Biochemist: The target is an acyl carrier protein from Actinomycetes: MATENTEPDKADTGPGTDPPPRPPQSHEEKVIAGIWAELLGVPDPPADVSFFQLGGYSLSLMRVGARLQEHFGLVVPIPDLFENVTVEAQAALVEKLFDQQLTELGE

The starting nanobody is: QVQLQESGGGLEQPGGSLRLSCATSGVGIRVIIQGWYRQAPGKQRELVATFPRLGPPEYADFVEGRFTISRDNAKNTVYLQMNGLRPEDTAVYYCHAKVVRKEDYGQYDYWGQGTQVTVSS

Modelled complex:
Amino acid sequence: MATENTEPDKADTGPGTDPPPRPPQSHEEKVIAGIWAELLGVPDPPADVSFFQLGGYSLSLMRVGARLQEHFGLVVPIPDLFENVTVEAQAALVEKLFDQQLTELGE
Amino acid sequence: QVQLQESGGGLEQPGGSLRLSCATSGVGIRVIIQGWYRQAPGKQRELVATFPRLGPPEYADFVEGRFTISRDNAKNTVYLQMNGLRPEDTAVYYCHAKVVRKEDYGQYDYWGQGTQVTVSS
Repeated sequence: MATENTEPDKADTGPGTDPPPRPPQSHEEKVIAGIWAELLGVPDPPADVSFFQLGGYSLSLMRVGARLQEHFGLVVPIPDLFENVTVEAQAALVEKLFDQQLTELGE
Repeated sequence: QVQLQESGGGLEQPGGSLRLSCATSGVGIRVIIQGWYRQAPGKQRELVATFPRLGPPEYADFVEGRFTISRDNAKNTVYLQMNGLRPEDTAVYYCHAKVVRKEDYGQYDYWGQGTQVTVSS
């Protein structure tokens, strides 16, 4: 080929063939993934796949929110819940809320 | 270390009142449930009242409206107002806290050392 563009043709096919979904790694991710597995009936949910892609819907996401509040003792605002729809995003949300609400209670 | 310290027990007459308190202290914890249990000599520890951080209190049936659990979340302190005391309420009362620890986000149960409540006949 006369054009020596180093762009890969097939070996680096786009996101549709990219690596398998990431498993949960942090403690908070593992707790959250356990909650998702129970509510969705999906074992070992990946940390980077949308709740809705795994068969969730709005009511089941609100049930996840209730379980997050019960487990962590946190108030989880509904807009934040709907803006953070992967295990990894919810873990980051929980960590942030835990730190904010820990400080507010003098802990 | 997480520590629970009960106070407010003592000797009372039937029909009298006592108020128990329990402060939970510790670094990097969030208290998610607080409660009171009791244990009379020769008996198993039994639930008296529990108060989840996000939810209403619940009471054992034997309380029959005589006791009220309340809390001050800013101080991680739970209270038990005990009215209409009866001799069968005589027991050691233990504070319980379920907490989430920041280091692993796991749930852990902690217990106080207990405070004696004695209701004489």

Structural biologist: All the structures and effects we discuss are model predictions, untested by experiment.

Biochemist: Numbering sequentially along each chain, what does the nanobody swap D104→E in CDR3 do?

Structural biologist: It ranks lower than the starting design, which remains the reference, our best so far. Aspartate rests against target H27, whereas with glutamate the model cannot place the nanobody reliably. The charge is unchanged, so the extra length may be responsible.

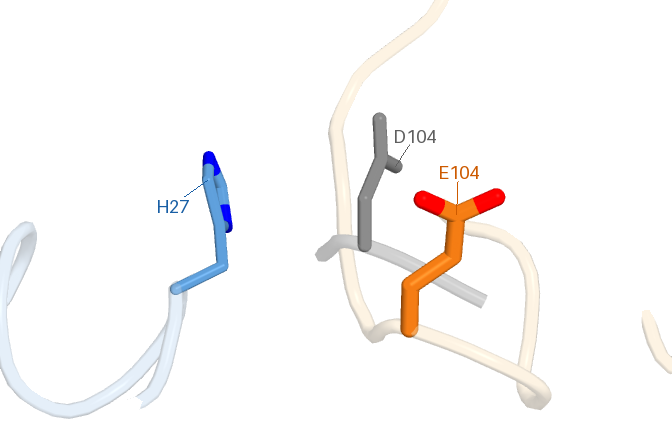
D104→E beside target H27, with the old side chain gray, the new one orange and the target blue. These views use one predicted model apiece and draw its polar contacts as dashes; only those that persist from model to model count as bonds in the text.

Biochemist: What about R53→D in CDR2?

Structural biologist: Predicted affinity decreases sharply. The arginine forms a salt bridge with target E107, and the aspartate candidate has no dependable binding arrangement. Putting a negative charge near that glutamate plausibly turns attraction into repulsion.

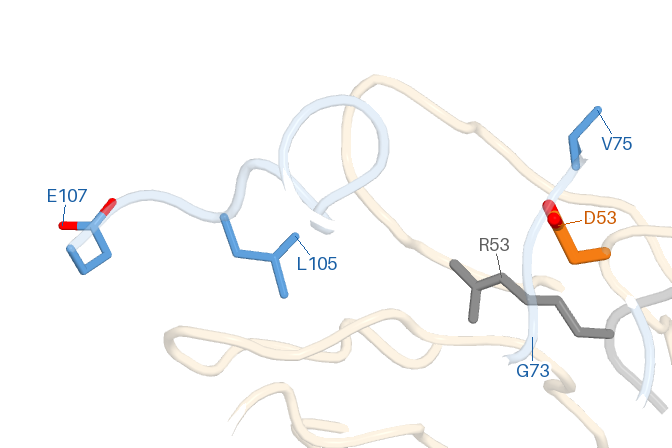
R53→D with target G73, V75, L105 and E107.

Biochemist: And R53→Y + L54→I + E103→A, across CDR2 and CDR3?

Structural biologist: That candidate is predicted to bind more weakly. Tyrosine gives up the salt bridge and only grazes target G73 and L105. Isoleucine keeps leucine's contacts with target Q69, G73 and L74, while binder position 103 hardly meets target H27 either way. The lost bridge might matter, but the swaps' effects cannot be separated.

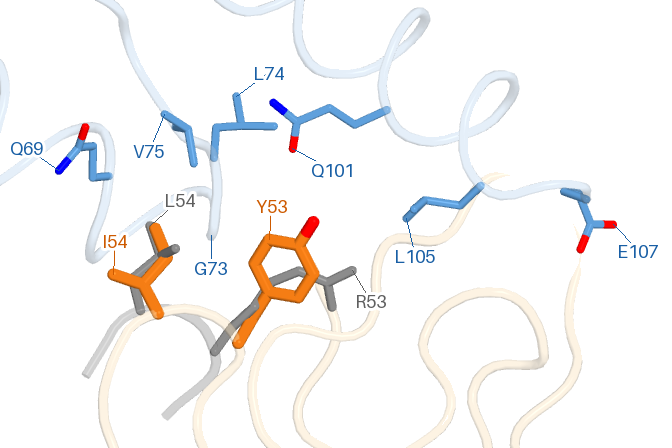
R53→Y + L54→I with target Q69, G73, L74, L105 and E107.

Biochemist: How does Y105→F in CDR3 fare?

Structural biologist: It ranks lower. Without the hydroxyl, the residue still lies against target E28, F72 and F98, keeps its backbone hydrogen bond to H71, and even adds V94 and E95. Binder L54 loses target L74, but the contacts do not clearly explain the decline.

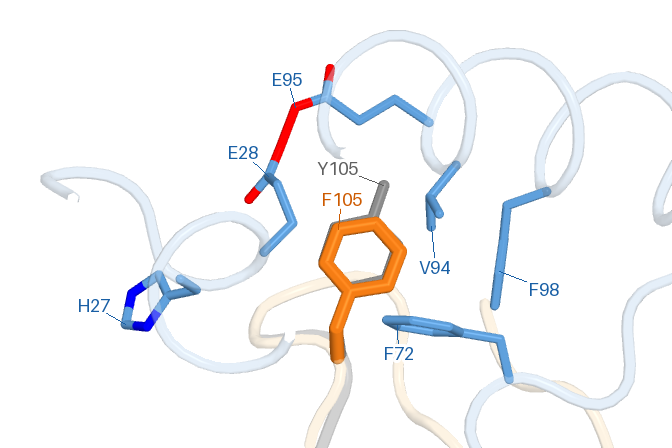
Y105→F among target E28, F72, V94, E95 and F98.

Biochemist: And Y105→L at the same position?

Structural biologist: Predicted affinity is about unchanged, so the reference stays. Leucine retains target E28, F72 and F98 and adds E95, without the hydrogen bond to H71. Binder R30 and L54 also lose some packing. Apparently this position can manage without an aromatic ring.

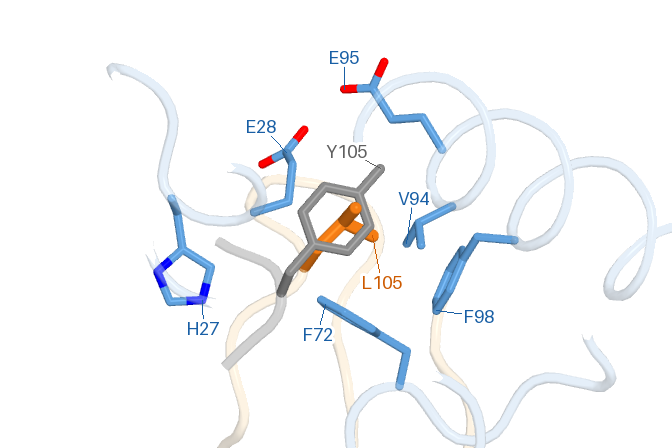
Y105→L among target E28, F72, E95 and F98.

Biochemist: What happens with D104→T?

Structural biologist: It ranks about level and is not kept. Threonine leans on target H27 just as aspartate does. Taken with the glutamate result, this suggests that a short side chain matters more here than a negative charge.

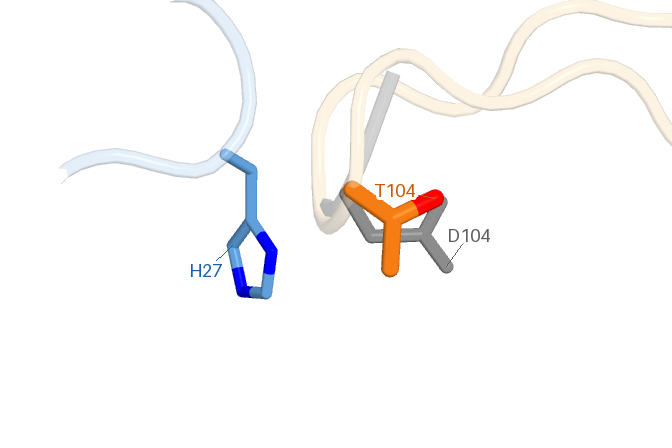
D104→T beside target H27.

Biochemist: What does L54→F do in CDR2?

Structural biologist: This candidate is predicted to bind more tightly and becomes the reference. Phenylalanine keeps target Q69, G73 and L74 and also reaches V75, so its broader ring probably covers this nonpolar loop better. Elsewhere, binder Y105 gains target E95 but loses its hydrogen bond to H71, and binder R30 loses its packing against target G73.

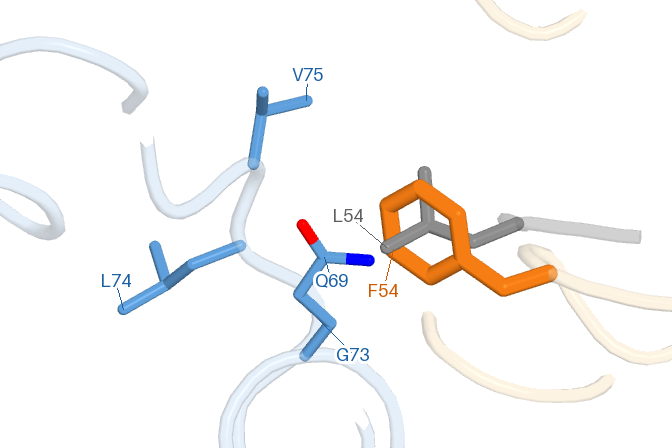
L54→F with target Q69, G73, L74 and V75.

Biochemist: With F54 in place, how about I29→W in CDR1?

Structural biologist: The ranking hardly moves, so isoleucine stays. It only skims target F98 and L102, and tryptophan does likewise while brushing T103. Binder I32 shifts from target G73 to F72. The added bulk seems to find no snug place to sit.

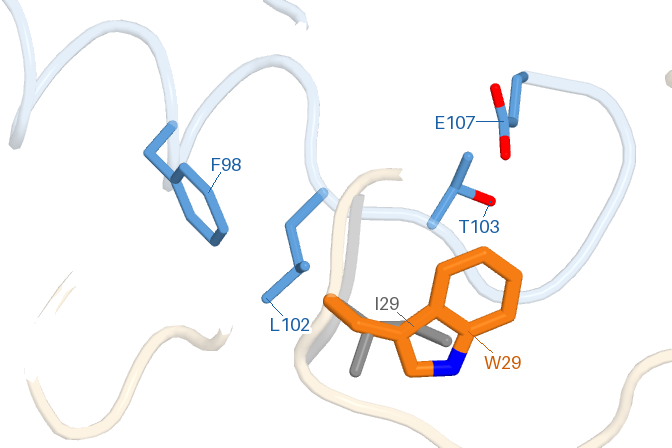
I29→W near target F98, L102 and T103.

Biochemist: And K102→I in CDR3?

Structural biologist: By the model, it is far less likely to bind. Lysine lies along target F98 and forms a salt bridge with D99; with isoleucine, no convincing complex emerges. The site appears to suit lysine's long hydrocarbon stem and charged tip, and isoleucine has neither the reach nor the charge.

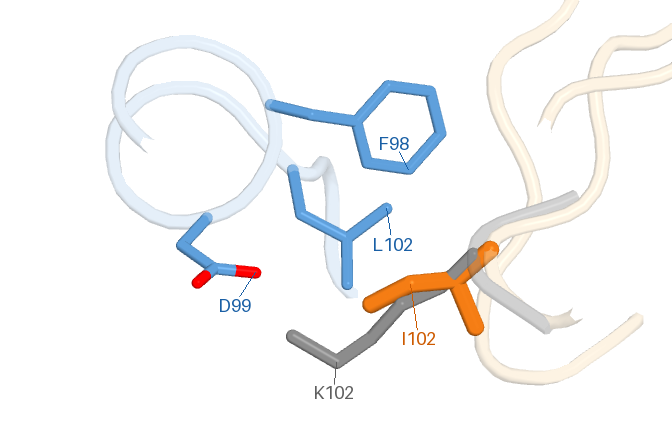
K102→I with target F98, D99 and L102.

Biochemist: What comes of I32→Y in CDR1?

Structural biologist: It ranks far lower. Isoleucine sits against target G73, while the tyrosine candidate's placement is uncertain. Contact with glycine means approaching the target's backbone closely, so there may be too little room for a large ring.

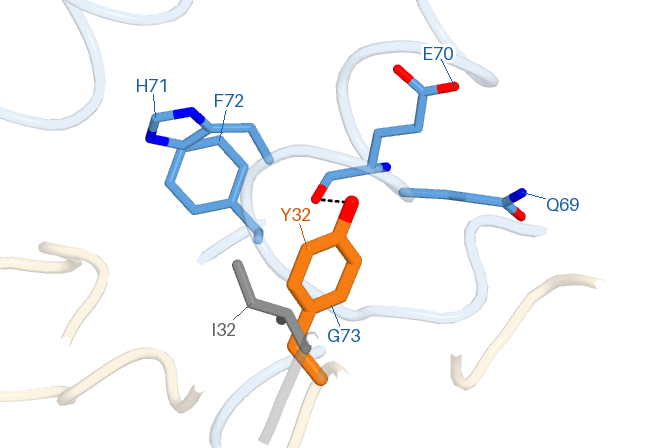
I32→Y beside target Q69 through G73.

Biochemist: How does R53→F compare?

Structural biologist: It is predicted to bind about equally well, and the reference stands. In this reference, arginine rests on target G73 rather than pairing with E107, and phenylalanine makes the same contact. A positive charge therefore looks dispensable here.

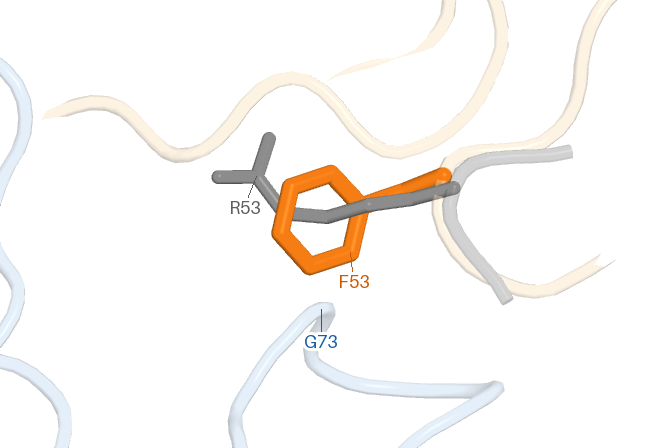
R53→F beside target G73.

Biochemist: And its neighbour, F54→Q?

Structural biologist: Predicted affinity decreases greatly. The ring spans target Q69, G73, L74 and V75, but with glutamine the model finds no trustworthy arrangement. A flexible, polar amide is probably a poor substitute for a broad hydrophobic surface against this loop.

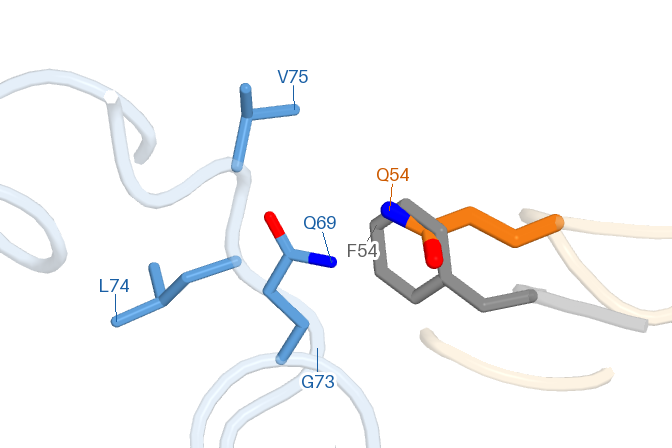
F54→Q with target Q69, G73, L74 and V75.

Biochemist: What about G26→Y + R30→F + R53→L, across CDR1 and CDR2?

Structural biologist: The candidate is predicted to bind far worse. In the reference, binder G26 shares a backbone hydrogen bond with target G106. Binder R30 hydrogen-bonds to the backbone of target G73 and Q101 and lies against F98, Q101 and L102, while binder R53 meets target G73. The altered complex is too uncertain to interpret, and no single swap can be blamed.

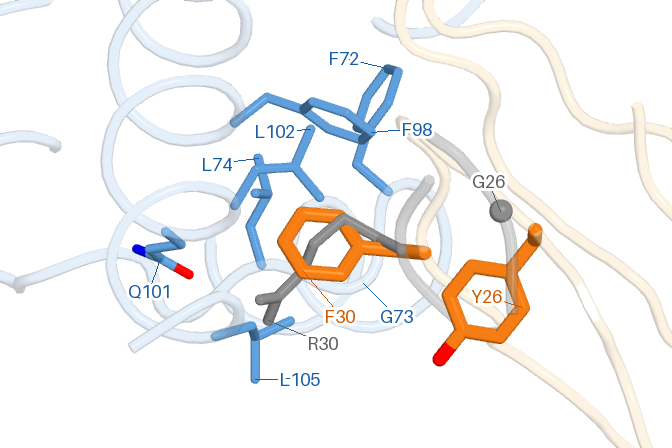
G26→Y + R30→F with target G73, F98, Q101, L102 and L105.

Biochemist: How does I32→V + V100→I + Y105→F do, in CDR1 and CDR3?

Structural biologist: It ranks about the same, so none of these carries forward. Binder position 32 trades target G73 for H71. Binder position 100 keeps target F72 and F98 and adds H71, while the ring at binder 105 loses target F72 but keeps E28, E95 and F98. These conservative changes may simply redistribute the packing.

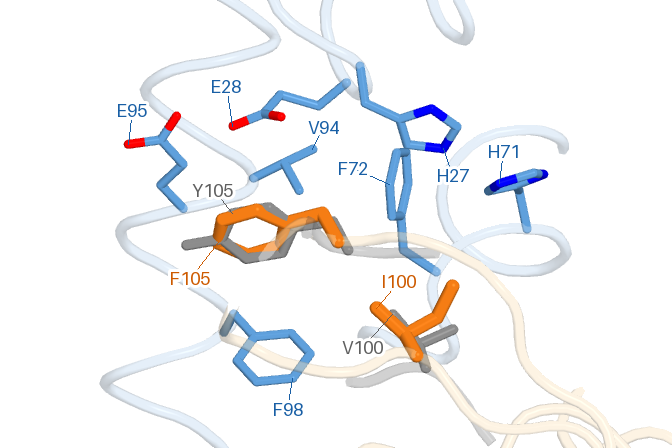
V100→I + Y105→F with target E28, H71, F72, E95 and F98.

Biochemist: What is the effect of G28→R in CDR1?

Structural biologist: Predicted affinity increases, making this the reference, with R28 alongside F54. Glycine scarcely reaches target F98 and L102, whereas arginine settles against L102. No salt bridge appears, so the gain may come from its long side chain covering that helical leucine.

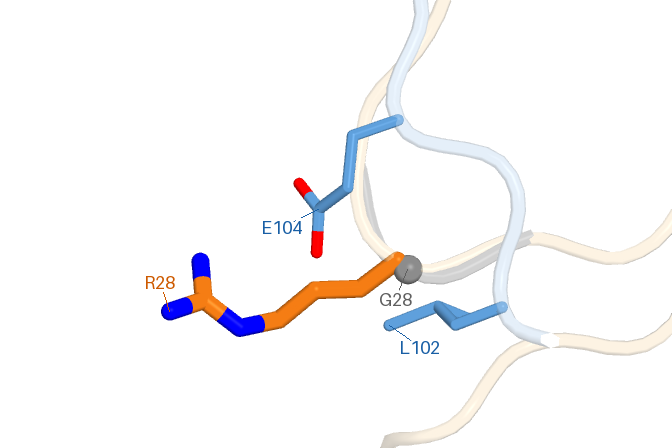
G28→R near target L102 and E104.

Biochemist: And I32→M on that background?

Structural biologist: It is much less likely to bind, by the model. Isoleucine now makes only glancing contact with target E70 through G73, yet methionine leaves the complex poorly defined. Those light contacts do not explain so large a drop. Given the tyrosine and valine candidates, a compact, beta-branched residue may best fit the space or support CDR1's shape.

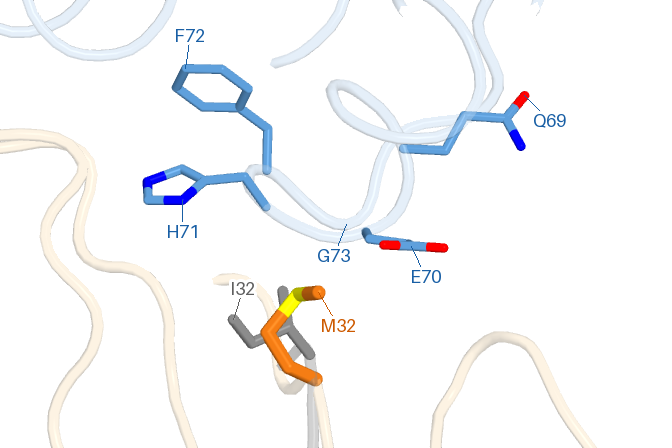
I32→M beside target Q69 through G73.

Biochemist: Where does R30→E rank?

Structural biologist: Far lower. Arginine hydrogen-bonds to the backbone of target G73 and Q101 and rests on F98; the glutamate candidate cannot be positioned with confidence. A negative charge is probably unwelcome beside backbone carbonyls and a hydrophobic ring.

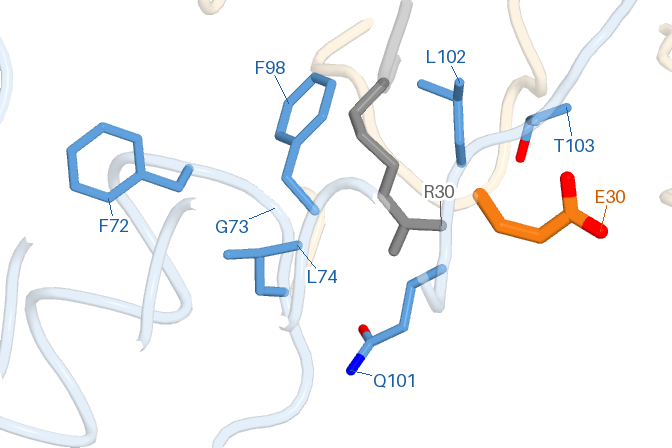
R30→E, laid onto the reference's pose, with target G73, F98 and Q101.

Biochemist: What about R30→I + R53→S + Y105→M, one in each CDR?

Structural biologist: This candidate is predicted to bind better and becomes the reference. Isoleucine gives up arginine's hydrogen bonds but nestles against target G73, F98 and Q101. Serine drops the contact with target G73 and makes no lasting replacement. Methionine keeps target E28, F72 and F98, loses E95, and hydrogen-bonds through its backbone to H27. Nonpolar packing may compensate for the lost bonds, though no swap can be credited alone.

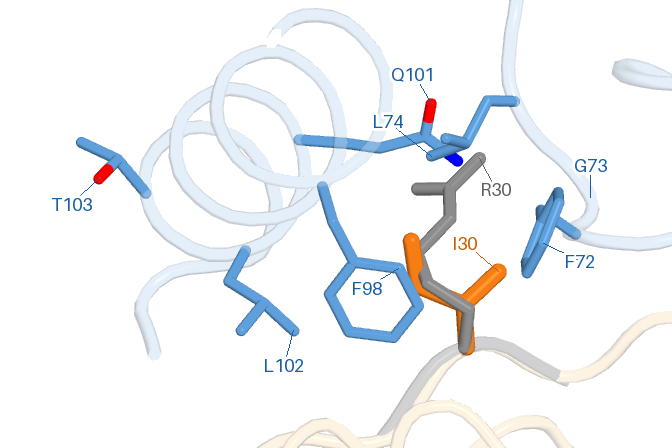
R30→I with target G73, F98 and Q101.

Biochemist: Which design is best overall?

Structural biologist: That one, carrying G28→R + R30→I + R53→S + L54→F + Y105→M. It ranks far higher than the start, and its interface is confidently predicted.

Its sequence is: QVQLQESGGGLEQPGGSLRLSCATSGVRIIVIIQGWYRQAPGKQRELVATFPSFGPPEYADFVEGRFTISRDNAKNTVYLQMNGLRPEDTAVYYCHAKVVRKEDMGQYDYWGQGTQVTVSS

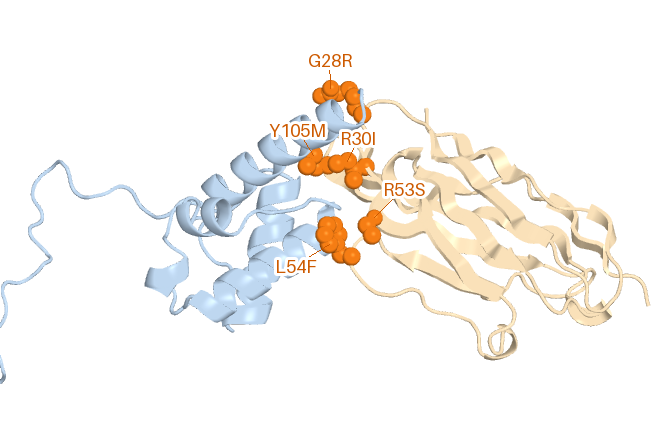
The whole final complex, with the target pale blue, the nanobody pale orange and side chains that differ from the start as orange spheres.

Biochemist: So what does this target want from a binder?

Structural biologist: The predictions favor hydrophobic coverage of target F72, F98 and the G73 to V75 loop. Binder F54 lays an aromatic ring on the loop, I30 spans from the loop to target F98, and binder V100 and M105 meet both target phenylalanines. Around them, binder R28 covers target L102, binder K102 pairs its positive charge with target D99, and binder Q107 hydrogen-bonds to target H71.

On the binder, they also favor a compact, branched residue at 32 and a short one at 104. They argue against acidic residues at 30 or 53, tyrosine or methionine at 32, a polar replacement for the ring at 54, and trading the lysine at 102 for a shorter, nonpolar side chain.